Designing a nanobody against YfcL

The target is the YfcL protein, or possibly one domain of it, with this sequence: MTFSTVLNKFASSLPGTDTYVKLRQSMQTLIQEDPNNASVYFLVFGFARTYVMLYEDQEVSPQFAEDNQKLMLSYLHILDEALQKGDAASLYHALNRVVNEYENSKKVF

The binder is a nanobody that starts as: QLQLVESGGGLVQAGGSMRLSCAASRNFIDYAMGWHRQAPGKQRELVAKIFENKIVAADSVKGRFTISRDNTKNTVYLQMNSLKVEDTAVYYCAAYDAIRGERYWGQGTQVTVSS

Co-folded model of the target and the binder:
């Protein structure tokens, strides 16, 4: 299992809470298997957990679900690019970029 | 394990305000906390839910109802403003752990809004 394969599975899935359950579970696995990059996986785990906790058992509009999948994908792409480069500076900058973009978002997850 | 007790319900005139409380038997930091309601002849519906610092509310109560929590008192609140007759229901406190599938319910408190 790699972050890229999890990203691709998320991107190709329907934008429902089941997709976020799987994303959360995959991040939990990656923390255990690749602890040197755990901060990346833990950031994504937290986003996915919050989405599940808030929106499970609720009907959300298709537009809300699609918008949030696109936003999550933008974060996953930033982090995946840094993981592909493999250096600590790239990871440091990618983590801070995602957090800054999140802080300027609607924070619905 | 986790016990929830609601209080604060009663009779209120339309346009009025009321605050419900839900006391938990222990801390609930790992749970989403919520309020549901069930009007006569209707299914139980979500009113509002809080997890960490995030809140979701039903469209029918947005702008009128506010959920909050006080972790030091193990208590969740529902502030209800601009009450309408259609808000009349039994209000239930709930705790959710969607990851482990645990869900706990209080016994409910009656809210009656008179015209």
């Amino acid at each position: 299992m790699t972050f890229s394969t999890v990203l691709n599975k998320f991107a190709s899935s329907l934008p429902g809470t089941d997709t976020y359950v799987k994303l959360r579970q995959s991040m939990q696995t990656l923390i255990q298997e690749d602890p040197n990059n755990a901060s990346v996986y833990f950031l994504v785990f937290g986003f996915a957990r919050t989405y599940v906790m808030l929106y499970e058992d609720q009907e959300v509009s298709p537009q809300f679900a699609e918008d949030n999948q696109k936003l999550m994908l933008s974060y996953l792409h930033i982090l995946d690019e840094a993981l592909q480069k493999g250096d600590a500076a790239s990871l440091y900058h990618a983590l801070n970029r995602v957090v800054n973009e999140y802080e300027n978002s609607k924070k619905v997850f | 394990q986790l016990q929830l007790v609601e209080s604060g319900g009663g009779l209120v005139q339309a346009g009025g305000s009321m605050r419900l409380s839900c006391a938990a038997s222990r801390n609930f930091i790992d749970y989403a906390m919520g309020w549901h309601r069930q009007a006569p002849g209707k299914q139980r519906e979500l009113v509002a839910k809080i997890f960490e610092n995030k809140i979701v509310a039903a469209d029918s109560v947005k702008g009128r109802f506010t959920i909050s929590r006080d972790n030091t008192k193990n208590t969740v609140y529902l502030q209800m403003n601009s009450l309408k007759v259609e808000d009349t229901a039994v209000y239930y406190c709930a705790a959710y752990d969607a990851i482990r599938g645990e869900r706990y319910w209080g016994q409910g408190t009656q809210v009656t809004v008179s015209s």

The site on the target comprises Arg24, Arg49, Thr50, Val52 to Tyr55 and Tyr102 in helices, with Glu56 to Gln58 and Lys107 to Phe109 in loops. Numbering runs sequentially along each chain, not by an antibody scheme. Every structure here is predicted, and every verdict on binding is computed from those structures rather than measured.

The starting design is our first running best. What happens if binder Ala98, in the CDR3 loop, changes to Ile?

Result: a large predicted loss, so Ala stays. Ala only grazes target Val52, Met53 and Glu56, whereas Ile rests against Met53. These contacts do not explain the loss.

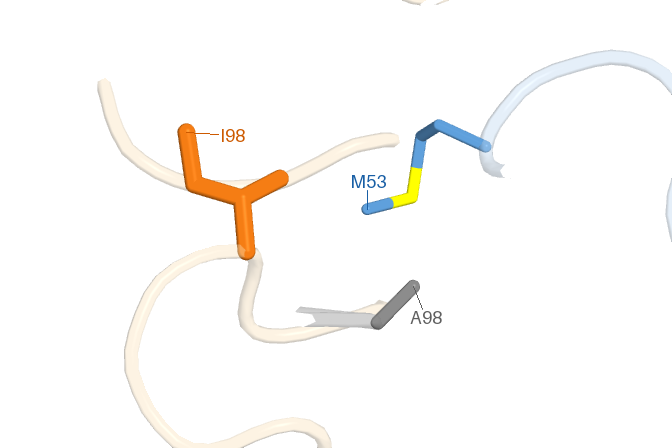
Ala98 to Ile near target Met53, with the old binder laid onto the new pose, the old side chain gray, the new one orange and the target blue. Only one of the repeated predictions is pictured each time, with dashes for its possible hydrogen bonds; the text goes by what most predictions agree on, which may be fewer bonds.

Over in CDR2, how does binder Lys54 to Thr fare?

Result: predicted affinity decreases, and Lys is kept. Lys lies along target Leu54, Lys107 and Phe109 and hydrogen bonds to Tyr102. Thr meets target Leu54 and Val108, and is probably too short to cover the rest of this patch.

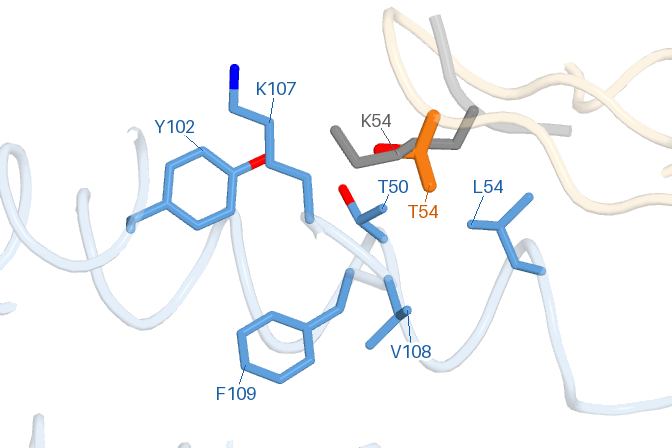
Lys54 to Thr among target Leu54, Tyr102, Lys107, Val108 and Phe109.

Suppose the binder takes Lys49 to Arg and Phe51 to Met in CDR2, with Arg103 to Ser in CDR3. What follows?

Result: the variant is predicted to bind far worse and is dropped. In the running best, Lys49 hydrogen bonds to the backbone of target Met53, Phe51 covers target Thr50, Met53 and Leu54, and Arg103 forms a salt bridge with target Asp57. The variant cannot be placed reliably, so its contacts are unknown and no single change takes the blame.

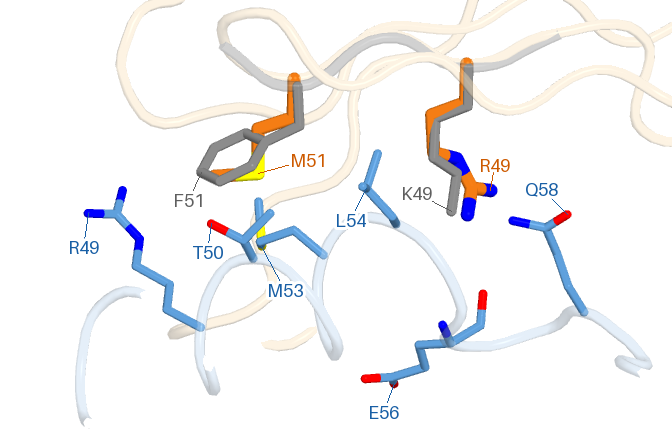
Phe51 to Met and Lys49 to Arg, laid onto the earlier design's pose, near target Thr50, Met53 and Leu54.

What about binder Phe51 to Ile, Val56 to Leu and Arg103 to Ile together?

Result: another large predicted loss, and none is kept. Val56, in CDR2, normally sits against target Leu54 and Tyr55. This step reshapes nonpolar contacts while removing the charge that pairs with target Asp57, but without a trustworthy model of the complex we cannot say which matters.

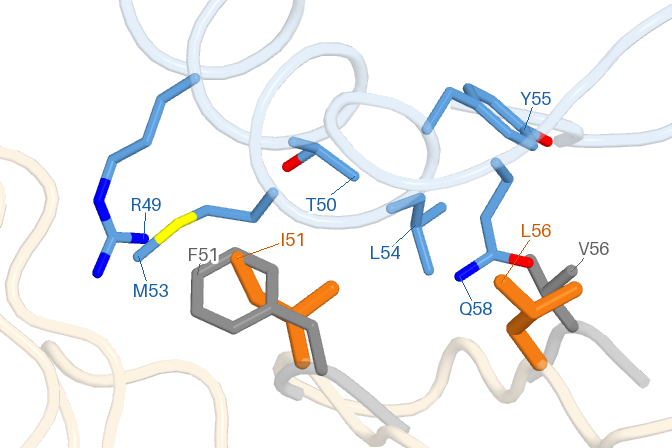
Phe51 to Ile and Val56 to Leu beside target Thr50, Met53, Leu54 and Tyr55.

Staying within the binder's CDR2, what do Phe51 to Leu, Lys54 to Thr and Val56 to Thr do?

Result: predicted affinity falls sharply, leaving the running best as it is. Again no dependable binding arrangement emerges. Every combined step so far removes the ring of Phe51, which hints that it matters, though other changes always accompany its removal.

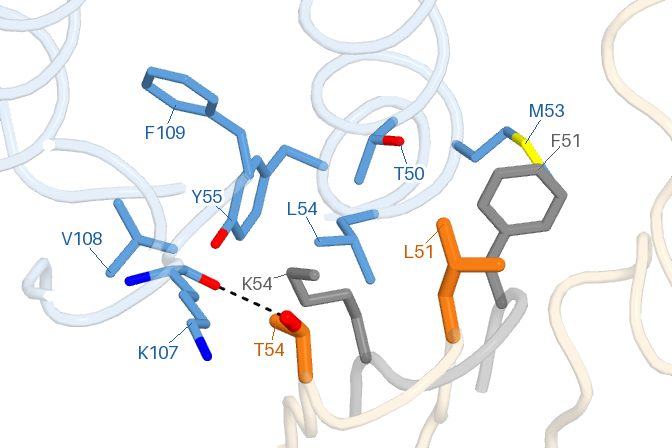
Lys54 to Thr and Phe51 to Leu near target Thr50, Met53, Leu54 and Phe109.

Now take binder Lys54 to Phe, with Ile99 to Glu and Arg103 to Lys in CDR3. Which way does it go?

Result: a predicted gain, and all three changes enter the running best. Phe54 gives up target Tyr102 and Lys107 but lies against Thr50, Leu54, Val108 and Phe109, a largely nonpolar surface suited to a ring. Position 99 trades contact with target Arg24 for a salt bridge with target Arg49.

Lys103 has no stable partner here, where Arg paired with target Asp57. Binder Tyr96 now hydrogen bonds to that aspartate, while binder Phe51 loses touch with target Leu54. The credit belongs to the set as a whole.

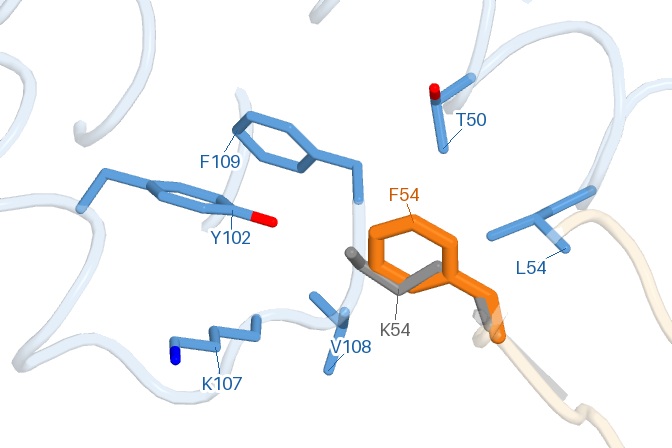
Lys54 to Phe among target Thr50, Leu54, Tyr102, Val108 and Phe109.

On this new background, what comes of binder Ala98 to Tyr?

Result: predicted binding is about level, so Ala remains. Tyr presses on target Val52, Met53 and Glu56, which Ala merely brushes, but binder Lys49 and Tyr96 both lose their hold on target Asp57. The gains and losses may cancel.

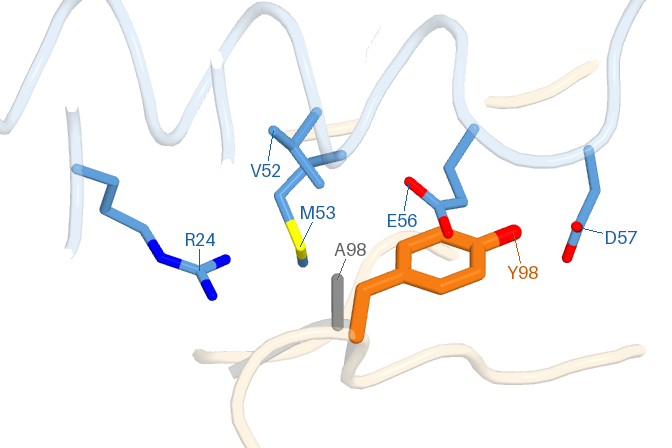
Ala98 to Tyr near target Val52, Met53, Glu56 and Asp57.

How does the binder respond to Phe54 to Leu, Ile55 to Thr and Ala98 to Gly?

Result: little difference in predicted affinity, and the set is not adopted. Leu still reaches target Leu54 and Phe109, position 55 has no lasting target contact either way, and Gly, like Ala, only skims the surface. Elsewhere, target Asp57 exchanges binder Lys49 and Tyr96 for Lys103, and binder Ala32 and Phe51 gain nonpolar contacts. Leu seems an acceptable substitute for the ring, at least in this company.

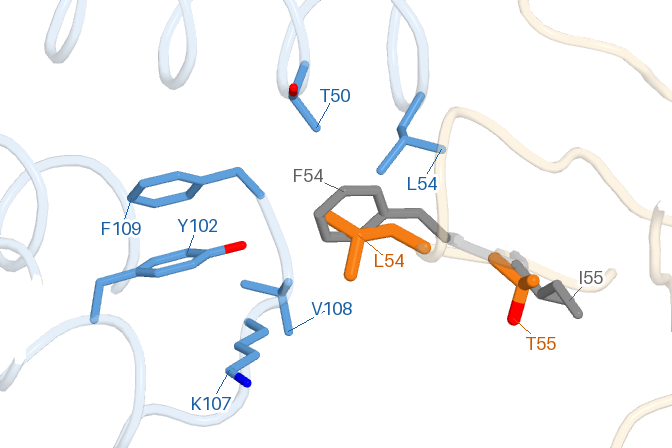
Phe54 to Leu and Ile55 to Thr, with target Leu54, Lys107 and Phe109.

Binder Tyr96 to Phe, in CDR3, removes just a hydroxyl group. What would you expect?

Result: the design is predicted to bind better and becomes the running best. Tyr hydrogen bonds to target Asp57, whereas Phe settles against target Val52, Met53 and Glu56. Around it, binder Ala32 meets target Met53, binder His36 hydrogen bonds to target Asp57, and binder Lys49 pairs with target Glu56. Losing the hydroxyl plausibly frees the ring for the nonpolar surface, while the aspartate finds another partner.

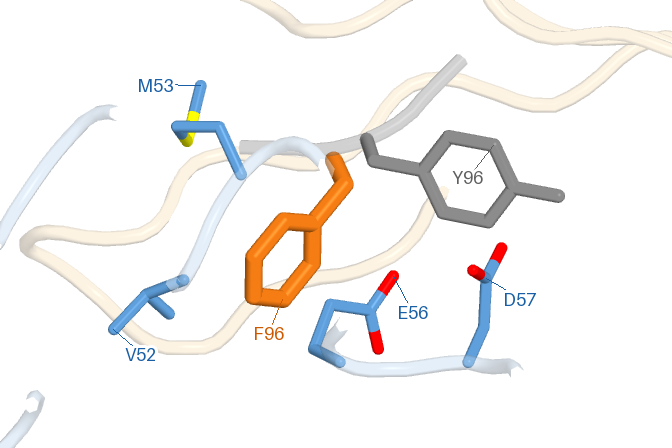
Tyr96 to Phe beside target Val52, Met53, Glu56 and Asp57.

And if binder Phe96 then changes to Ile?

Result: a predicted loss, so Phe is retained. Ile makes only glancing contact with target Met53, Glu56 and Asp57, and the salt bridge from binder Lys49 to target Glu56 disappears. Being nonpolar is apparently not enough without the ring's reach and flat face.

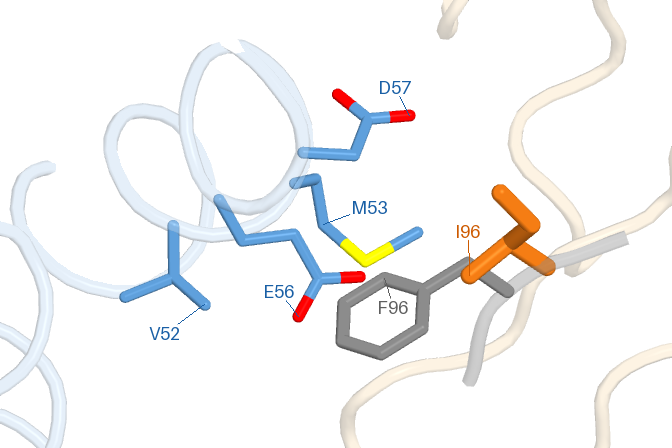
Phe96 to Ile beside target Val52, Met53, Glu56 and Asp57.

What is the effect of binder Lys103 to Gln?

Result: predicted affinity decreases, and Lys stays. Although it lacked a partner when introduced, Lys103 forms salt bridges with target Glu56 and Asp57 in the current running best. Neutral Gln holds neither, and the recently gained contacts of binder Ala32, His36 and Lys49 go too. Positive charge seems valuable beside this acidic loop.

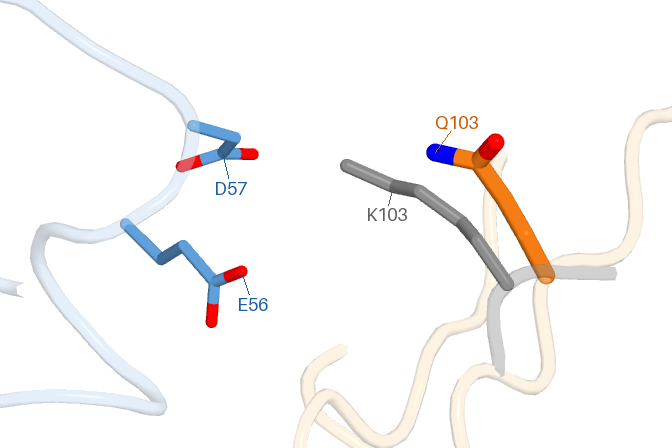
Lys103 to Gln near target Glu56 and Asp57.

Back in CDR2, where does binder Phe54 to Glu lead?

Result: to a large predicted loss, so Phe keeps its place. Glu still touches target Thr50, Leu54 and Phe109, and even adds Lys107 and a hydrogen bond to Tyr102. Farther off, binder Phe96 loses target Val52, and binder Ala98 loses a backbone hydrogen bond to target Arg24. A likely cost is stripping water from a carboxylate against a mostly nonpolar patch. The original Lys is also charged, but has a longer hydrocarbon stem to lay there.

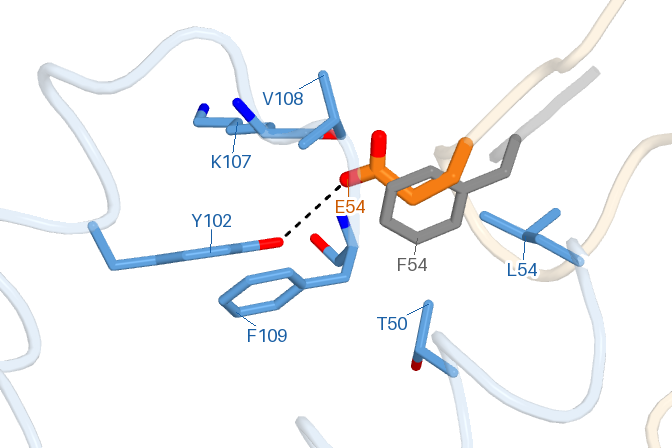
Phe54 to Glu among target Thr50, Leu54, Tyr102, Lys107 and Phe109.

In the same loop, what do you make of binder Glu52 to Tyr?

Result: the variant is predicted to bind worse and is set aside. Glu forms a salt bridge with target Arg49, which Tyr hardly reaches. Binder Glu99 gains contact with that arginine, but this apparently cannot replace the lost charge pair.

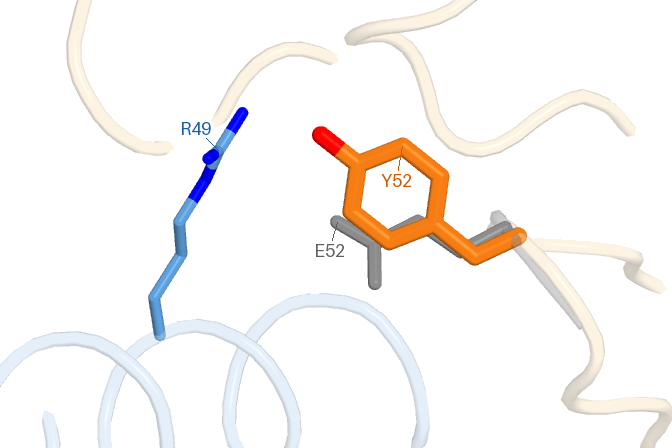
Glu52 to Tyr beside target Arg49.

How about binder Phe96 to Val?

Result: predicted affinity drops, and Phe remains. Val keeps target Met53 but not Val52 or Glu56, and polar links from binder His36, Lys49 and Ala98 are lost. As with Ile, a smaller branched side chain seems unable to fill the ring's space.

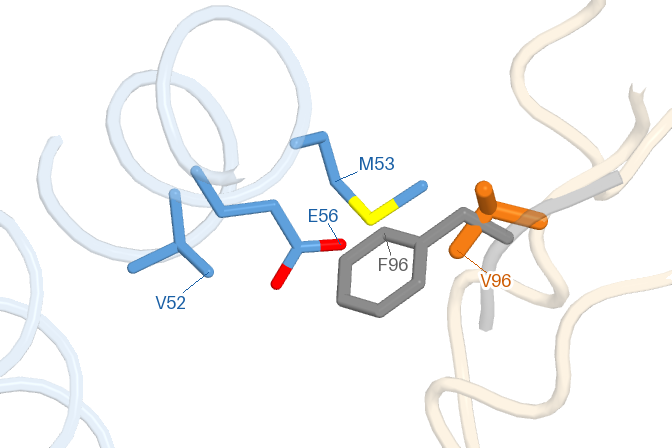
Phe96 to Val beside target Val52, Met53 and Glu56.

What happens with binder Val56 to Gln?

Result: a predicted loss, so Val is kept. Gln stays on target Leu54 and adds a hydrogen bond to Gln58, but lets go of Tyr55. The nonpolar fit is probably worth more than a hydrogen bond that must compete with water.

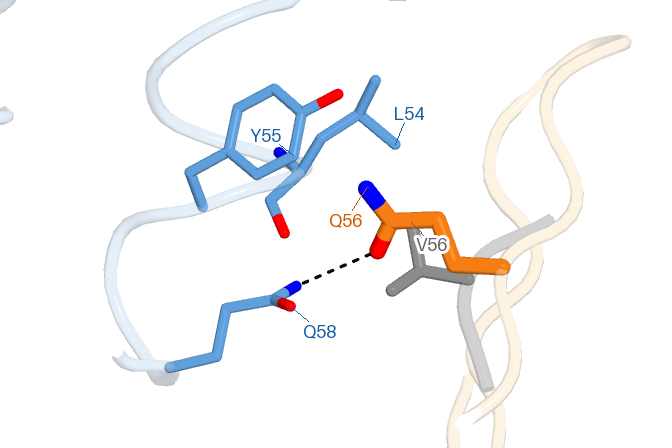
Val56 to Gln near target Leu54, Tyr55 and Gln58.

What does binder Ala98 to Ile do in the present running best?

Result: predicted affinity increases, and the change is carried forward. Ala here touches target Met53 and hydrogen bonds through its backbone to Arg24. Ile spreads across target Arg24, Arg49, Val52 and Met53, and binder Glu99 gains a salt bridge with target Arg24. The same change gives a large predicted loss in the starting design. The intervening changes at binder positions 54, 96, 99 and 103 presumably let Ile sit differently, though no step shows which is responsible.

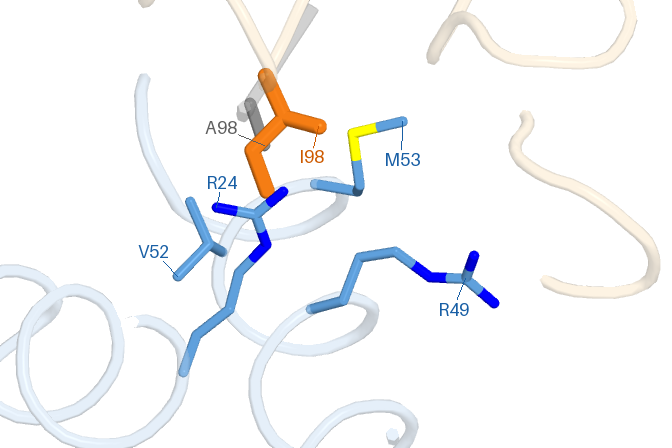
Ala98 to Ile among target Arg24, Arg49, Val52 and Met53.

That design is the best overall. It carries Lys54 to Phe, Tyr96 to Phe, Ala98 to Ile, Ile99 to Glu and Arg103 to Lys, has a confidently modelled interface, and is predicted to bind far better than the start.

Its sequence is: QLQLVESGGGLVQAGGSMRLSCAASRNFIDYAMGWHRQAPGKQRELVAKIFENFIVAADSVKGRFTISRDNTKNTVYLQMNSLKVEDTAVYYCAAFDIERGEKYWGQGTQVTVSS

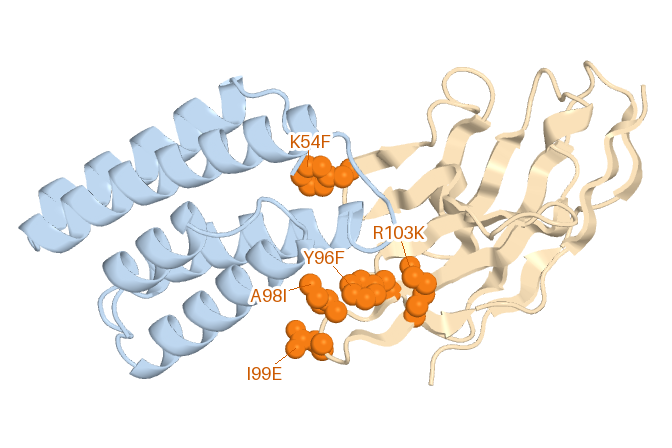
The whole final complex, with the target pale blue, the binder pale orange and side chains that differ from the start as orange spheres.

So what does this target want from a binder? The predictions favor nonpolar cover for the helical surface around target Val52, Met53 and Leu54. On the binder, that means Phe at 96, Ile at 98 once the other changes are present, and a compact Val at 56. They favor Phe at binder position 54, or perhaps Leu, reaching toward target Phe109. Binder Phe51 looks worth keeping, although it is never changed alone.

Around this center, the predictions favor complementary charges. Binder Lys49 and Lys103 face target Glu56 and Asp57, supported by the binder's framework His36, while binder Glu52 and Glu99 pair with target Arg49 and Arg24 respectively. Of these, only positions 52 and 103 are tested singly.

On the binder, the predictions argue against Glu or Thr at 54, Ile or Val at 96, Gln at 56, and giving up the charge at 52 or 103. They also caution against trading nonpolar fit for an extra hydrogen bond, and against assuming that a change behaves the same way in every background.